# Reading a minibinder interface on a RatA family toxin

The surface this binder covers is a largely hydrophobic helix face, together with neighbouring strand and loop residues that add aromatic rings and lysines. It belongs to a type II toxin-antitoxin system RatA family toxin from a Gammaproteobacteria bacterium.

Target sequence: MNVVRSALLPYSASDMYRVVADIESYPQFIKFCTGADIISRDGDITVAKVHIEYSKLNIQFTTRNQNFPGRLIKMEKVDGPFIVLQGEWRFDALTDSACKVSVEMNFDFDNNVANTVLGPVFKKTIAMQLQAFQNRAEQLYAGQGSEAENA

Starting minibinder, 92 residues: MSEIKKEAIKKIAKAVVKELREEGVEVTEEQEKLLEEVVENYVFPEAGFDEVSDEKFSKNSQLFVYGGAAYVLLLLEDFDDIDELYEWAKSQ

A model of the two together, with the target as the first chain:
Amino acid sequence: MNVVRSALLPYSASDMYRVVADIESYPQFIKFCTGADIISRDGDITVAKVHIEYSKLNIQFTTRNQNFPGRLIKMEKVDGPFIVLQGEWRFDALTDSACKVSVEMNFDFDNNVANTVLGPVFKKTIAMQLQAFQNRAEQLYAGQGSEAENA
Amino acid sequence: MSEIKKEAIKKIAKAVVKELREEGVEVTEEQEKLLEEVVENYVFPEAGFDEVSDEKFSKNSQLFVYGGAAYVLLLLEDFDDIDELYEWAKSQ
């Protein structure tokens, strides 16, 4: 399965990178995310465990992220119920206070039933993550970004 | 449609209603029926639940019910209420 999304946002590439890279904050604003823990940080590499839960549904997975501050986060699965999980977040500066944020994710679950049931759910979750990060950025930065644009 | 899938549609709608009520949202019986319509006519074909054999569906019925409910709850994030989701789903 493949998900590709992008948006033009009135926040700097650096600010949007920080929102996406702040994995430990995900349970505060990402639907169904009940846990997000940093396992290790070593240079530009972050290993994180994410918990997605709804009722009897439970998806737990570990990612290895290669971080390029203000520009790119490359992600791949270390552990979880996937044959493949990989992708990236891109942050392309348009001005000092505006950027294009893009996501591309590729995934397949490790069995056919999971792909049929959880595949559409996970695909929709990834597609909505961009909106969730936009809403989070608005919560954190709206006064700064709006004032900068008007100035 | 098989009885297993018809029952799953009802269970999905009930699971969504339960979650909304726990969040303090009022849901009428008419709105629950609209959710059943969204599940049958949009979610099932979109997610490919229609193409699953009755045997495989029955063996994994809890996964289909809660997966379907999660999908509807995610769809609802884009709409003000169930009625808007229903009208949108009809137009797809």

Every structure here is computed, and every gain, loss or lack of change is an estimate rather than a measurement.

The binder's helix 3 makes most of the starting contacts, with help from helix 1 and a loop. Each step edits the binder and is compared with the incumbent, the best design so far.

## Step 1: Ala47→Asp + Ala70→Gln

What happens when alanines in helices 2 and 3 become polar?

Result: The variant greatly underperforms in silico, and no reliable bound arrangement emerges. Binder Ala70 normally nestles against target Phe32, Tyr54 and Val121, while Ala47 only grazes target Thr116 and Pro120. Burying glutamine's amide in that hydrophobic patch may be costly, though the aspartate could share the blame.

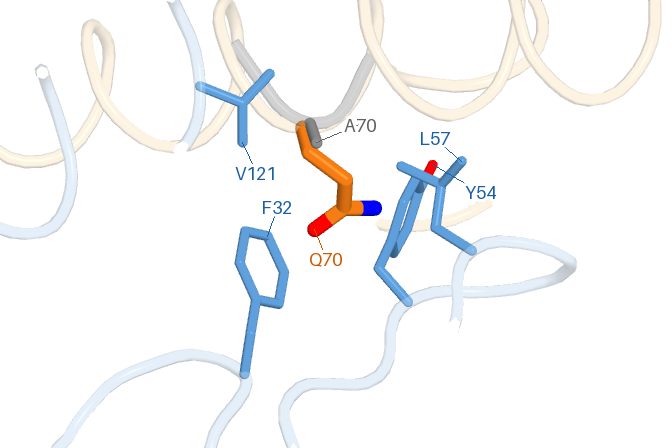
Ala70→Gln laid onto the earlier design's pose near target Phe32, Tyr54, Leu57 and Val121, with the old side chain gray, the new one orange and target residues blue. In every panel, a dashed line is a polar contact in that particular model; the text follows the consensus of the predictions, so the two can differ.

## Step 2: Lys56→Arg + Asn60→Gln

How do two chemically conservative edits in helix 3 fare?

Result: They are predicted to be strongly deleterious, leaving the binder's placement uncertain. Both original residues touch target Val113. The larger replacements might crowd it, but the contacts offer no clear explanation.

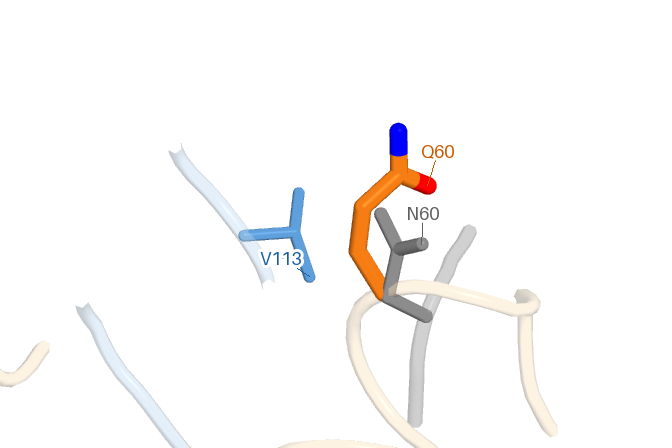
Asn60→Gln beside target Val113.

## Step 3: Asn60→Ile + Ala70→Lys

Can helix 3 take a branched hydrocarbon at one site and a charge at another?

Result: The design ranks far lower, without a credible docked model. Isoleucine seems chemically suited to target Val113, which Asn60 touches. Lysine at 70 is the likelier problem, since it brings a charge toward target Phe32 and Val121, but neither edit is tested alone.

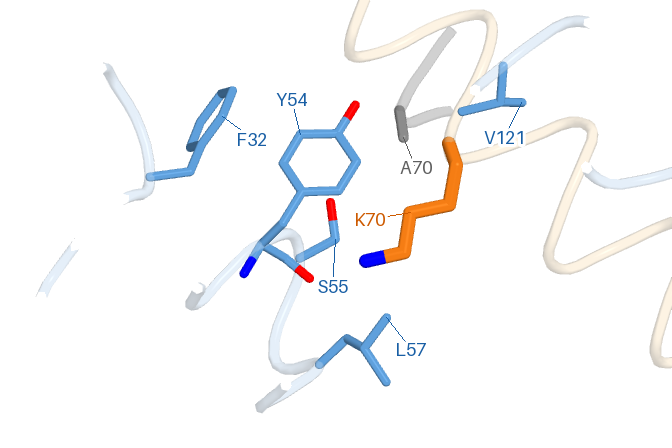
Ala70→Lys among target Phe32, Tyr54, Ser55, Leu57 and Val121.

## Step 4: Lys56→Glu + Leu63→Phe

What do a charge reversal and an added ring do in helix 3?

Result: The pair is predicted to boost binding. Binder Leu63 touched target Val117 and Leu118; phenylalanine keeps these and also reaches Leu57 and Val113, plausibly filling the hydrophobic surface better. Glu56 stays against target Val113. Elsewhere, binder Tyr71 trades target Val121 for Lys124, and binder Phe49 loses target Val117. The credit cannot be divided, and both edits enter the incumbent.

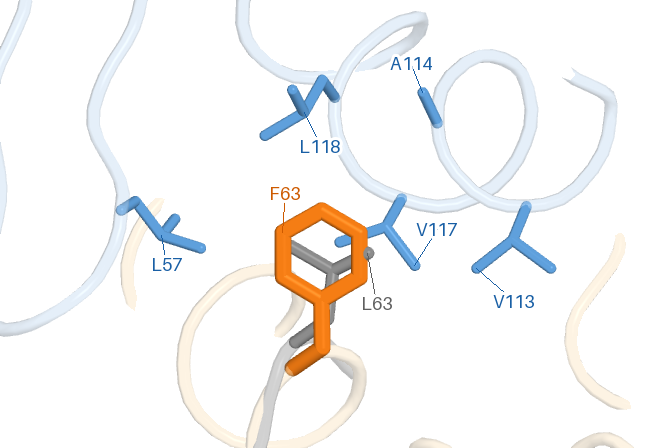
Leu63→Phe with target Leu57, Val113, Ala114, Val117 and Leu118.

## Step 5: Ala69→Ile + Glu77→Ser

What if one helix 3 residue grows while another sheds its charge?

Result: The pair is predicted to be neutral, so the incumbent stays. Ile69 gives up alanine's contact with target Tyr54 and only brushes Ser55. Ser77 still touches target Lys31 but loses the salt bridge and the contact with Met128. That bridge may be dispensable, or a new hydrogen bond from binder Glu19 to target Ser55 may compensate.

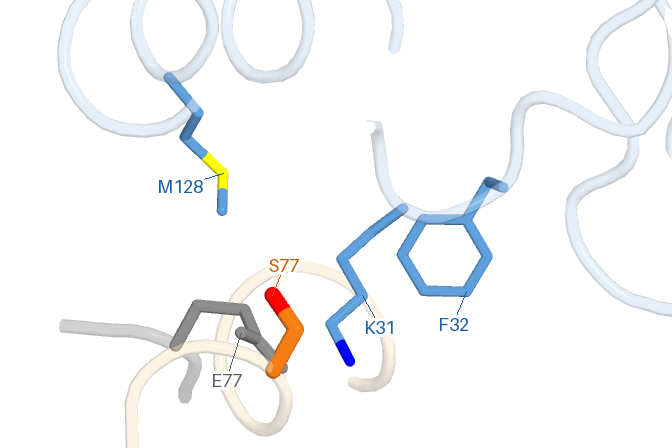
Glu77→Ser near target Lys31, Phe32 and Met128.

## Step 6: Ala70→Asn + Leu75→Phe

How does helix 3 respond to a short amide and an aromatic ring?

Result: The variant falls far behind in silico, and its position on the target is unresolved. Binder Leu75 hardly reaches target Lys124, whereas Ala70 sits in the hydrophobic patch. Suspicion again falls on a polar group at 70.

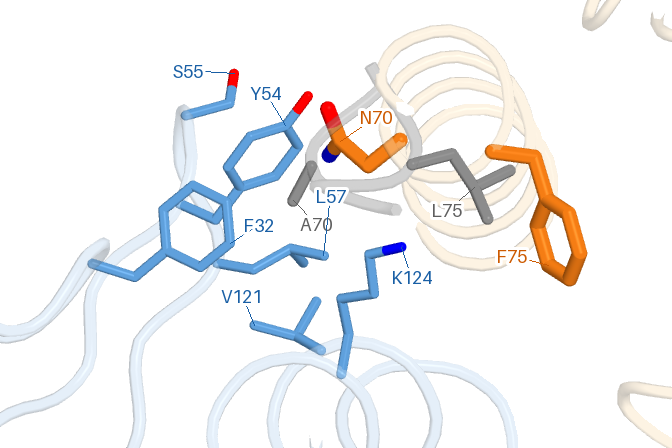
Ala70→Asn and Leu75→Phe with target Phe32, Tyr54, Val121 and Lys124.

## Step 7: Ala15→Arg + Phe64→Glu

What follows from placing charges in helices 1 and 3?

Result: The edits are predicted to diminish binding sharply, with no dependable complex modelled. Binder Phe64 covers target Val113 and Val117, which offer a carboxylate no partner. That seems a larger disturbance than replacing Ala15, which only skims target Tyr54, although arginine's bulk could matter too.

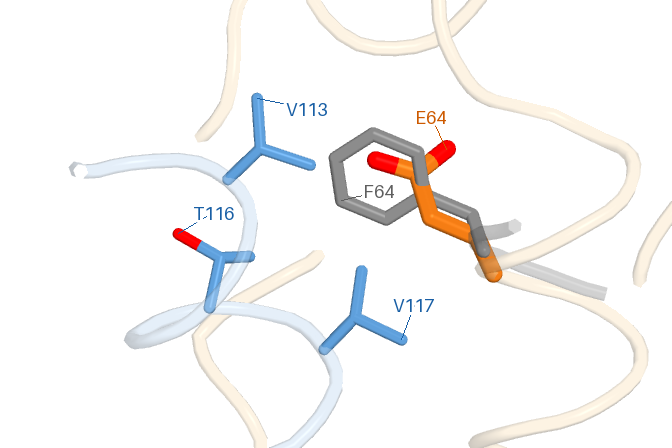
Phe64→Glu facing target Val113, Thr116 and Val117.

## Step 8: Val52→Ile + Gly67→Ala

Does a little extra carbon in the loop and helix 3 matter?

Result: The design ranks about level with the incumbent and is set aside. Ile52 now rests against target Thr116 and Ala67 against Val117, where the originals made only faint contact. Binder Glu56, Asn60 and Phe63 all lose target Val113, so gains and losses may cancel.

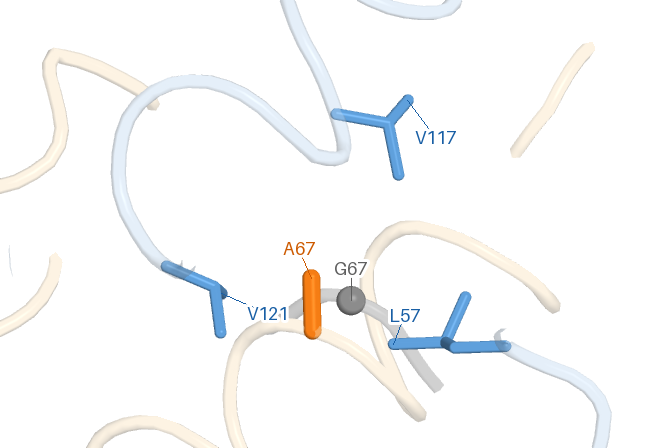
Gly67→Ala near target Leu57, Val117 and Val121.

## Step 9: Ala47→Gly + Glu56→Ser

What comes of trimming side chains in helices 2 and 3?

Result: The modelled interface deteriorates severely. In the incumbent, Ala47 leans on target Pro120 and Glu56 on Val113; both contacts fade. These small losses hardly explain so large a drop. Glycine may also loosen helix 2.

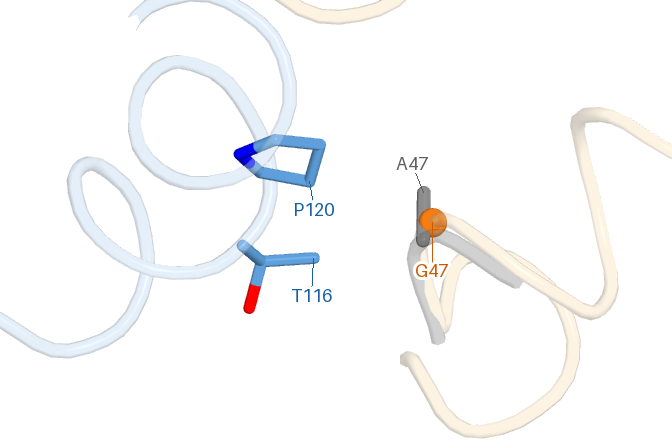
Ala47→Gly beside target Thr116 and Pro120.

## Step 10: Tyr71→Arg + Leu74→Phe

What if helix 3 loses one ring and gains another?

Result: The variant ranks much lower. Arg71 keeps target Pro120, trades Lys124 for Val121 and hydrogen-bonds to the backbone of Thr116. Phe74 retains most of leucine's neighbours but loses target Lys31, and binder Glu19 slips off target Tyr54. A positive charge near the target's Lys124, or an ill-fitting ring, may outweigh the new bond.

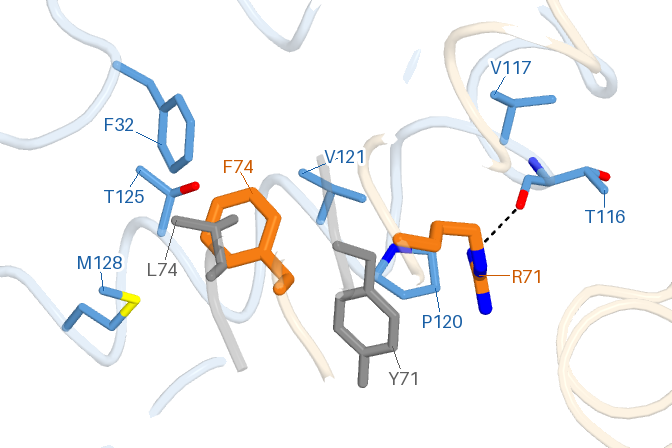
Leu74→Phe and Tyr71→Arg with target Phe32, Thr116, Pro120, Val121 and Met128.

## Step 11: Ala70→Met + Asp78→Thr

How do a long nonpolar side chain and the loss of an acid affect helix 3?

Result: The modelled interface holds about steady, and the incumbent remains. Met70 keeps alanine's contacts with target Phe32, Tyr54 and Val121, suggesting that polarity, more than size, troubled the earlier variants at 70. Thr78 forfeits the salt bridge to target Lys124 and just grazes Met128, at no evident net cost.

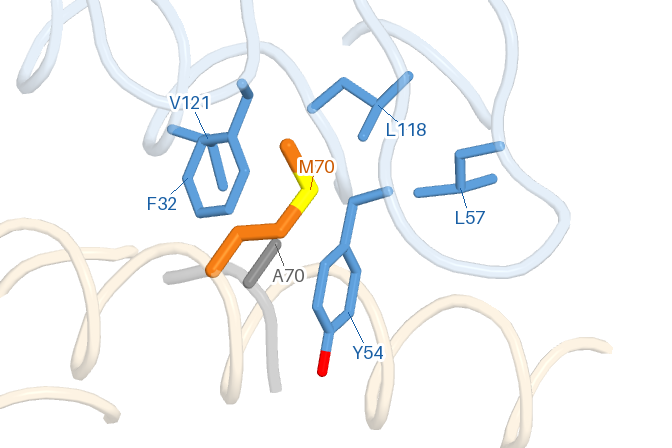
Ala70→Met among target Phe32, Tyr54, Leu57, Leu118 and Val121.

## Step 12: Gly67→Leu + Leu74→Gln

What happens when helix 3 gains a leucine at one site and loses one at another?

Result: The outcome is predicted to be highly deleterious, and the binder finds no convincing placement. Gly67 lies close to target Leu57, Val117 and Val121, where alanine fits but leucine might not. Glutamine at 74 also puts a polar group against target Phe32, Val121 and Met128. Either could be responsible.

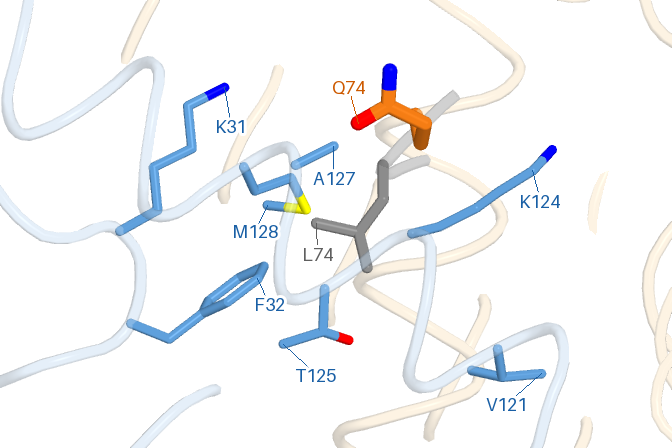
Leu74→Gln near target Lys31, Phe32, Val121, Lys124 and Met128.

## Step 13: Phe63→Leu + Leu74→Val

What do smaller hydrophobic residues do in helix 3?

Result: The variant performs much like the incumbent in silico and is not kept. Leu63 retains only target Val117, while Val74 exchanges target Lys31 and Val121 for Tyr54. Binder Glu19 gains a hydrogen bond to target Ser55. Both sites appear to tolerate smaller nonpolar groups, which cautions against crediting step 4 to phenylalanine alone.

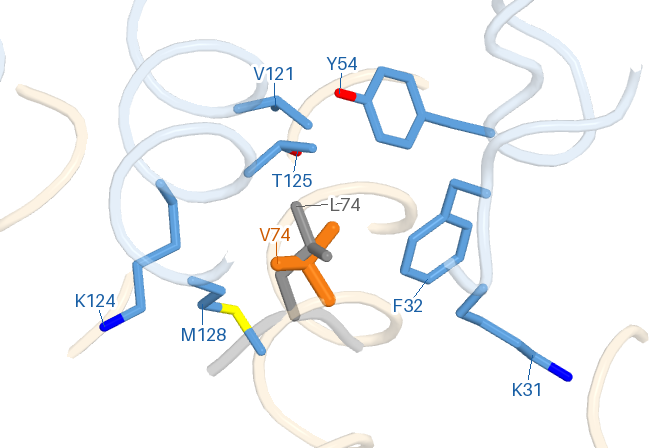
Leu74→Val with target Lys31, Phe32, Tyr54, Val121, Lys124 and Met128.

## Step 14: Leu73→Val + Leu75→Met

Does exchanging two helix 3 leucines for other nonpolar residues matter?

Result: The edits are predicted to be neutral and are left behind. Val73 still meets target Phe32 and Tyr54, and Met75 remains at the fringe of target Lys124. Binder Glu19 gains a hydrogen bond to target Tyr54 without lifting the ranking.

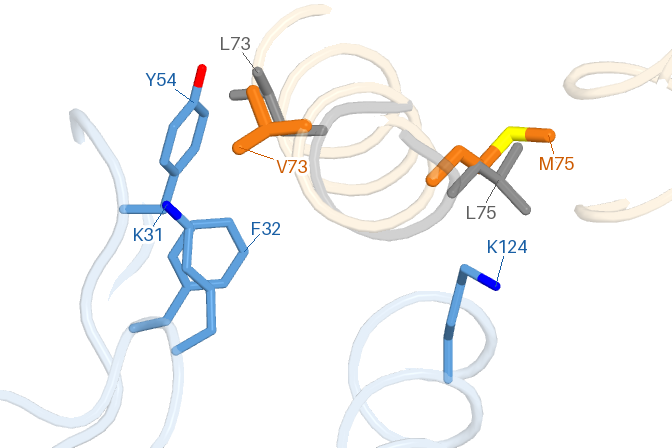
Leu73→Val and Leu75→Met near target Lys31, Phe32, Tyr54 and Lys124.

## Step 15: Glu19→Asp + Asp83→Gln

What about a shorter acid in helix 1 and an amide in helix 4?

Result: This variant outperforms the incumbent in silico and replaces it, carrying both edits forward. Asp19 keeps glutamate's contact with target Tyr54 and adds a hydrogen bond. Binder Phe49 regains target Val117 and binder Phe63 reaches target Ala114, while binder Ala47 leaves target Pro120.

Position 83 makes no lasting target contact before or after, so Asp19 is the likelier contributor. Still, a hydrogen bond to Tyr54 brought no net gain in step 14, so it may be only part of the explanation.

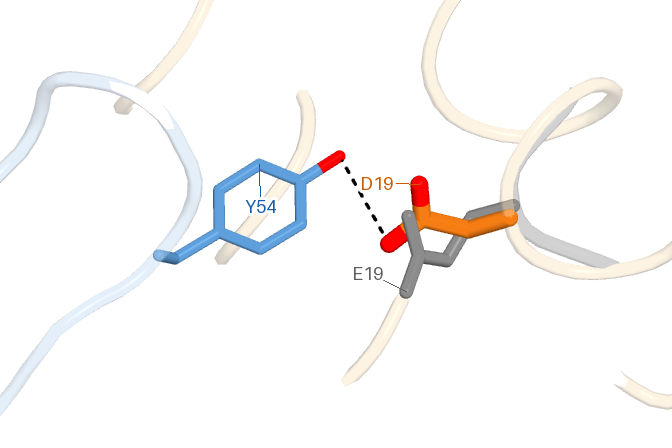
Glu19→Asp beside target Tyr54.

## Step 16: Ile4→Val + Ala15→Ile

How does helix 1 take two nonpolar exchanges?

Result: The ranking is essentially unchanged, as is the incumbent. Position 4 stays clear of the interface, and Ile15, like alanine, only brushes target Tyr54. The extra bulk finds no new partner.

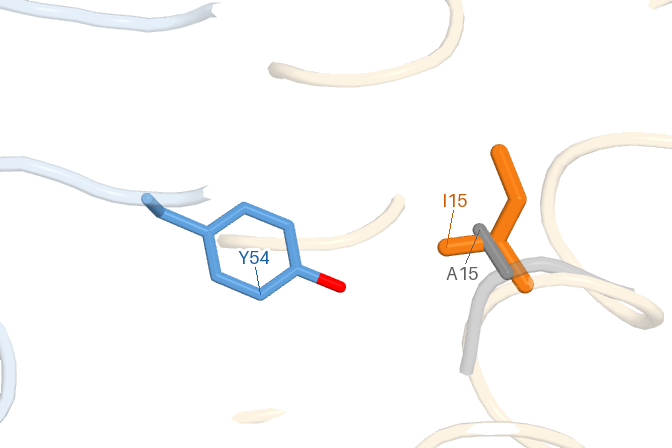
Ala15→Ile near target Tyr54.

## Step 17: Ala15→Gln + Gly48→Asp

What do polar side chains in helix 1 and the loop bring?

Result: The design underperforms in silico. Gln15 remains marginal to target Tyr54, while Asp48 loses glycine's faint contact with target Thr116. The adjacent binder Phe49 lets go of target Thr116 and Val117. Glycine may permit a loop shape that seats this ring, though an effect of Gln15 is not excluded.

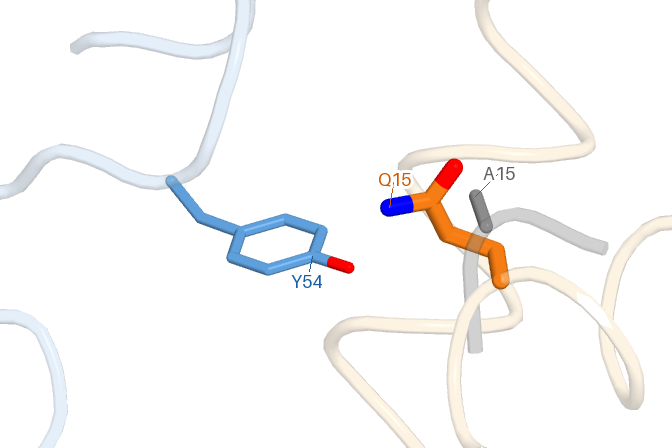
Ala15→Gln near target Tyr54.

## Step 18: Phe49→Gly + Leu75→Ala

What if bulky residues in the loop and helix 3 are cut back?

Result: Predicted binding diminishes greatly. Gly49 cannot replace the ring that covered target Thr116 and Val117, while position 75 stays peripheral to target Lys124. Losing the ring is the probable cause, in line with step 17, and new contacts elsewhere do not make up the difference.

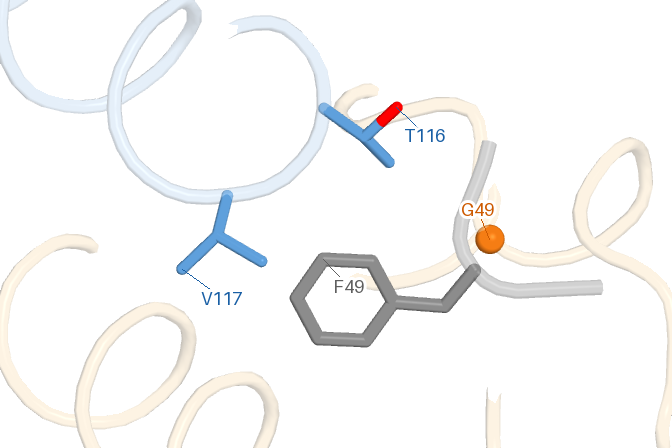
Phe49→Gly beside target Thr116 and Val117.

## The resulting design

The best design comes from step 15 and carries Glu19→Asp + Lys56→Glu + Leu63→Phe + Asp83→Gln. It ranks far higher than the start, and its interface is predicted with confidence.

Final sequence: MSEIKKEAIKKIAKAVVKDLREEGVEVTEEQEKLLEEVVENYVFPEAGFDEVSDEEFSKNSQFFVYGGAAYVLLLLEDFDDIQELYEWAKSQ

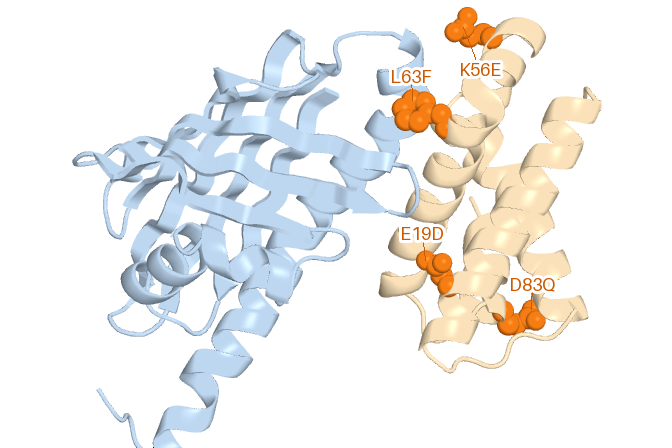
The whole final complex, with the target pale blue, the binder pale orange and side chains that differ from the start as orange spheres.

## What this target wants

The predictions favor a nonpolar face on the binder's helix 3. Phe63 and Phe64 cover the target around Val113 and Val117, supported by Phe49 in the loop, and Tyr71 lies against target Pro120 and Lys124. Binder positions 70, 73 and 74 meet the patch around target Phe32 and Tyr54. Alanine or methionine serves at 70, and leucine or valine at 73 and 74.

At the rim, the models favor Asp19 by target Tyr54, and Glu56 with Asn60 by target Val113. Binder Glu77 and Asp78 form salt bridges with target Lys31 and Lys124, though each appears replaceable.

The predictions argue against polar or charged residues at binder positions 64, 70 and 74, more bulk than alanine at 67, arginine at 71 paired with phenylalanine at 74, and disturbing the Ala47–Gly48–Phe49 stretch. Because the edits came in pairs, each single-position preference remains an inference.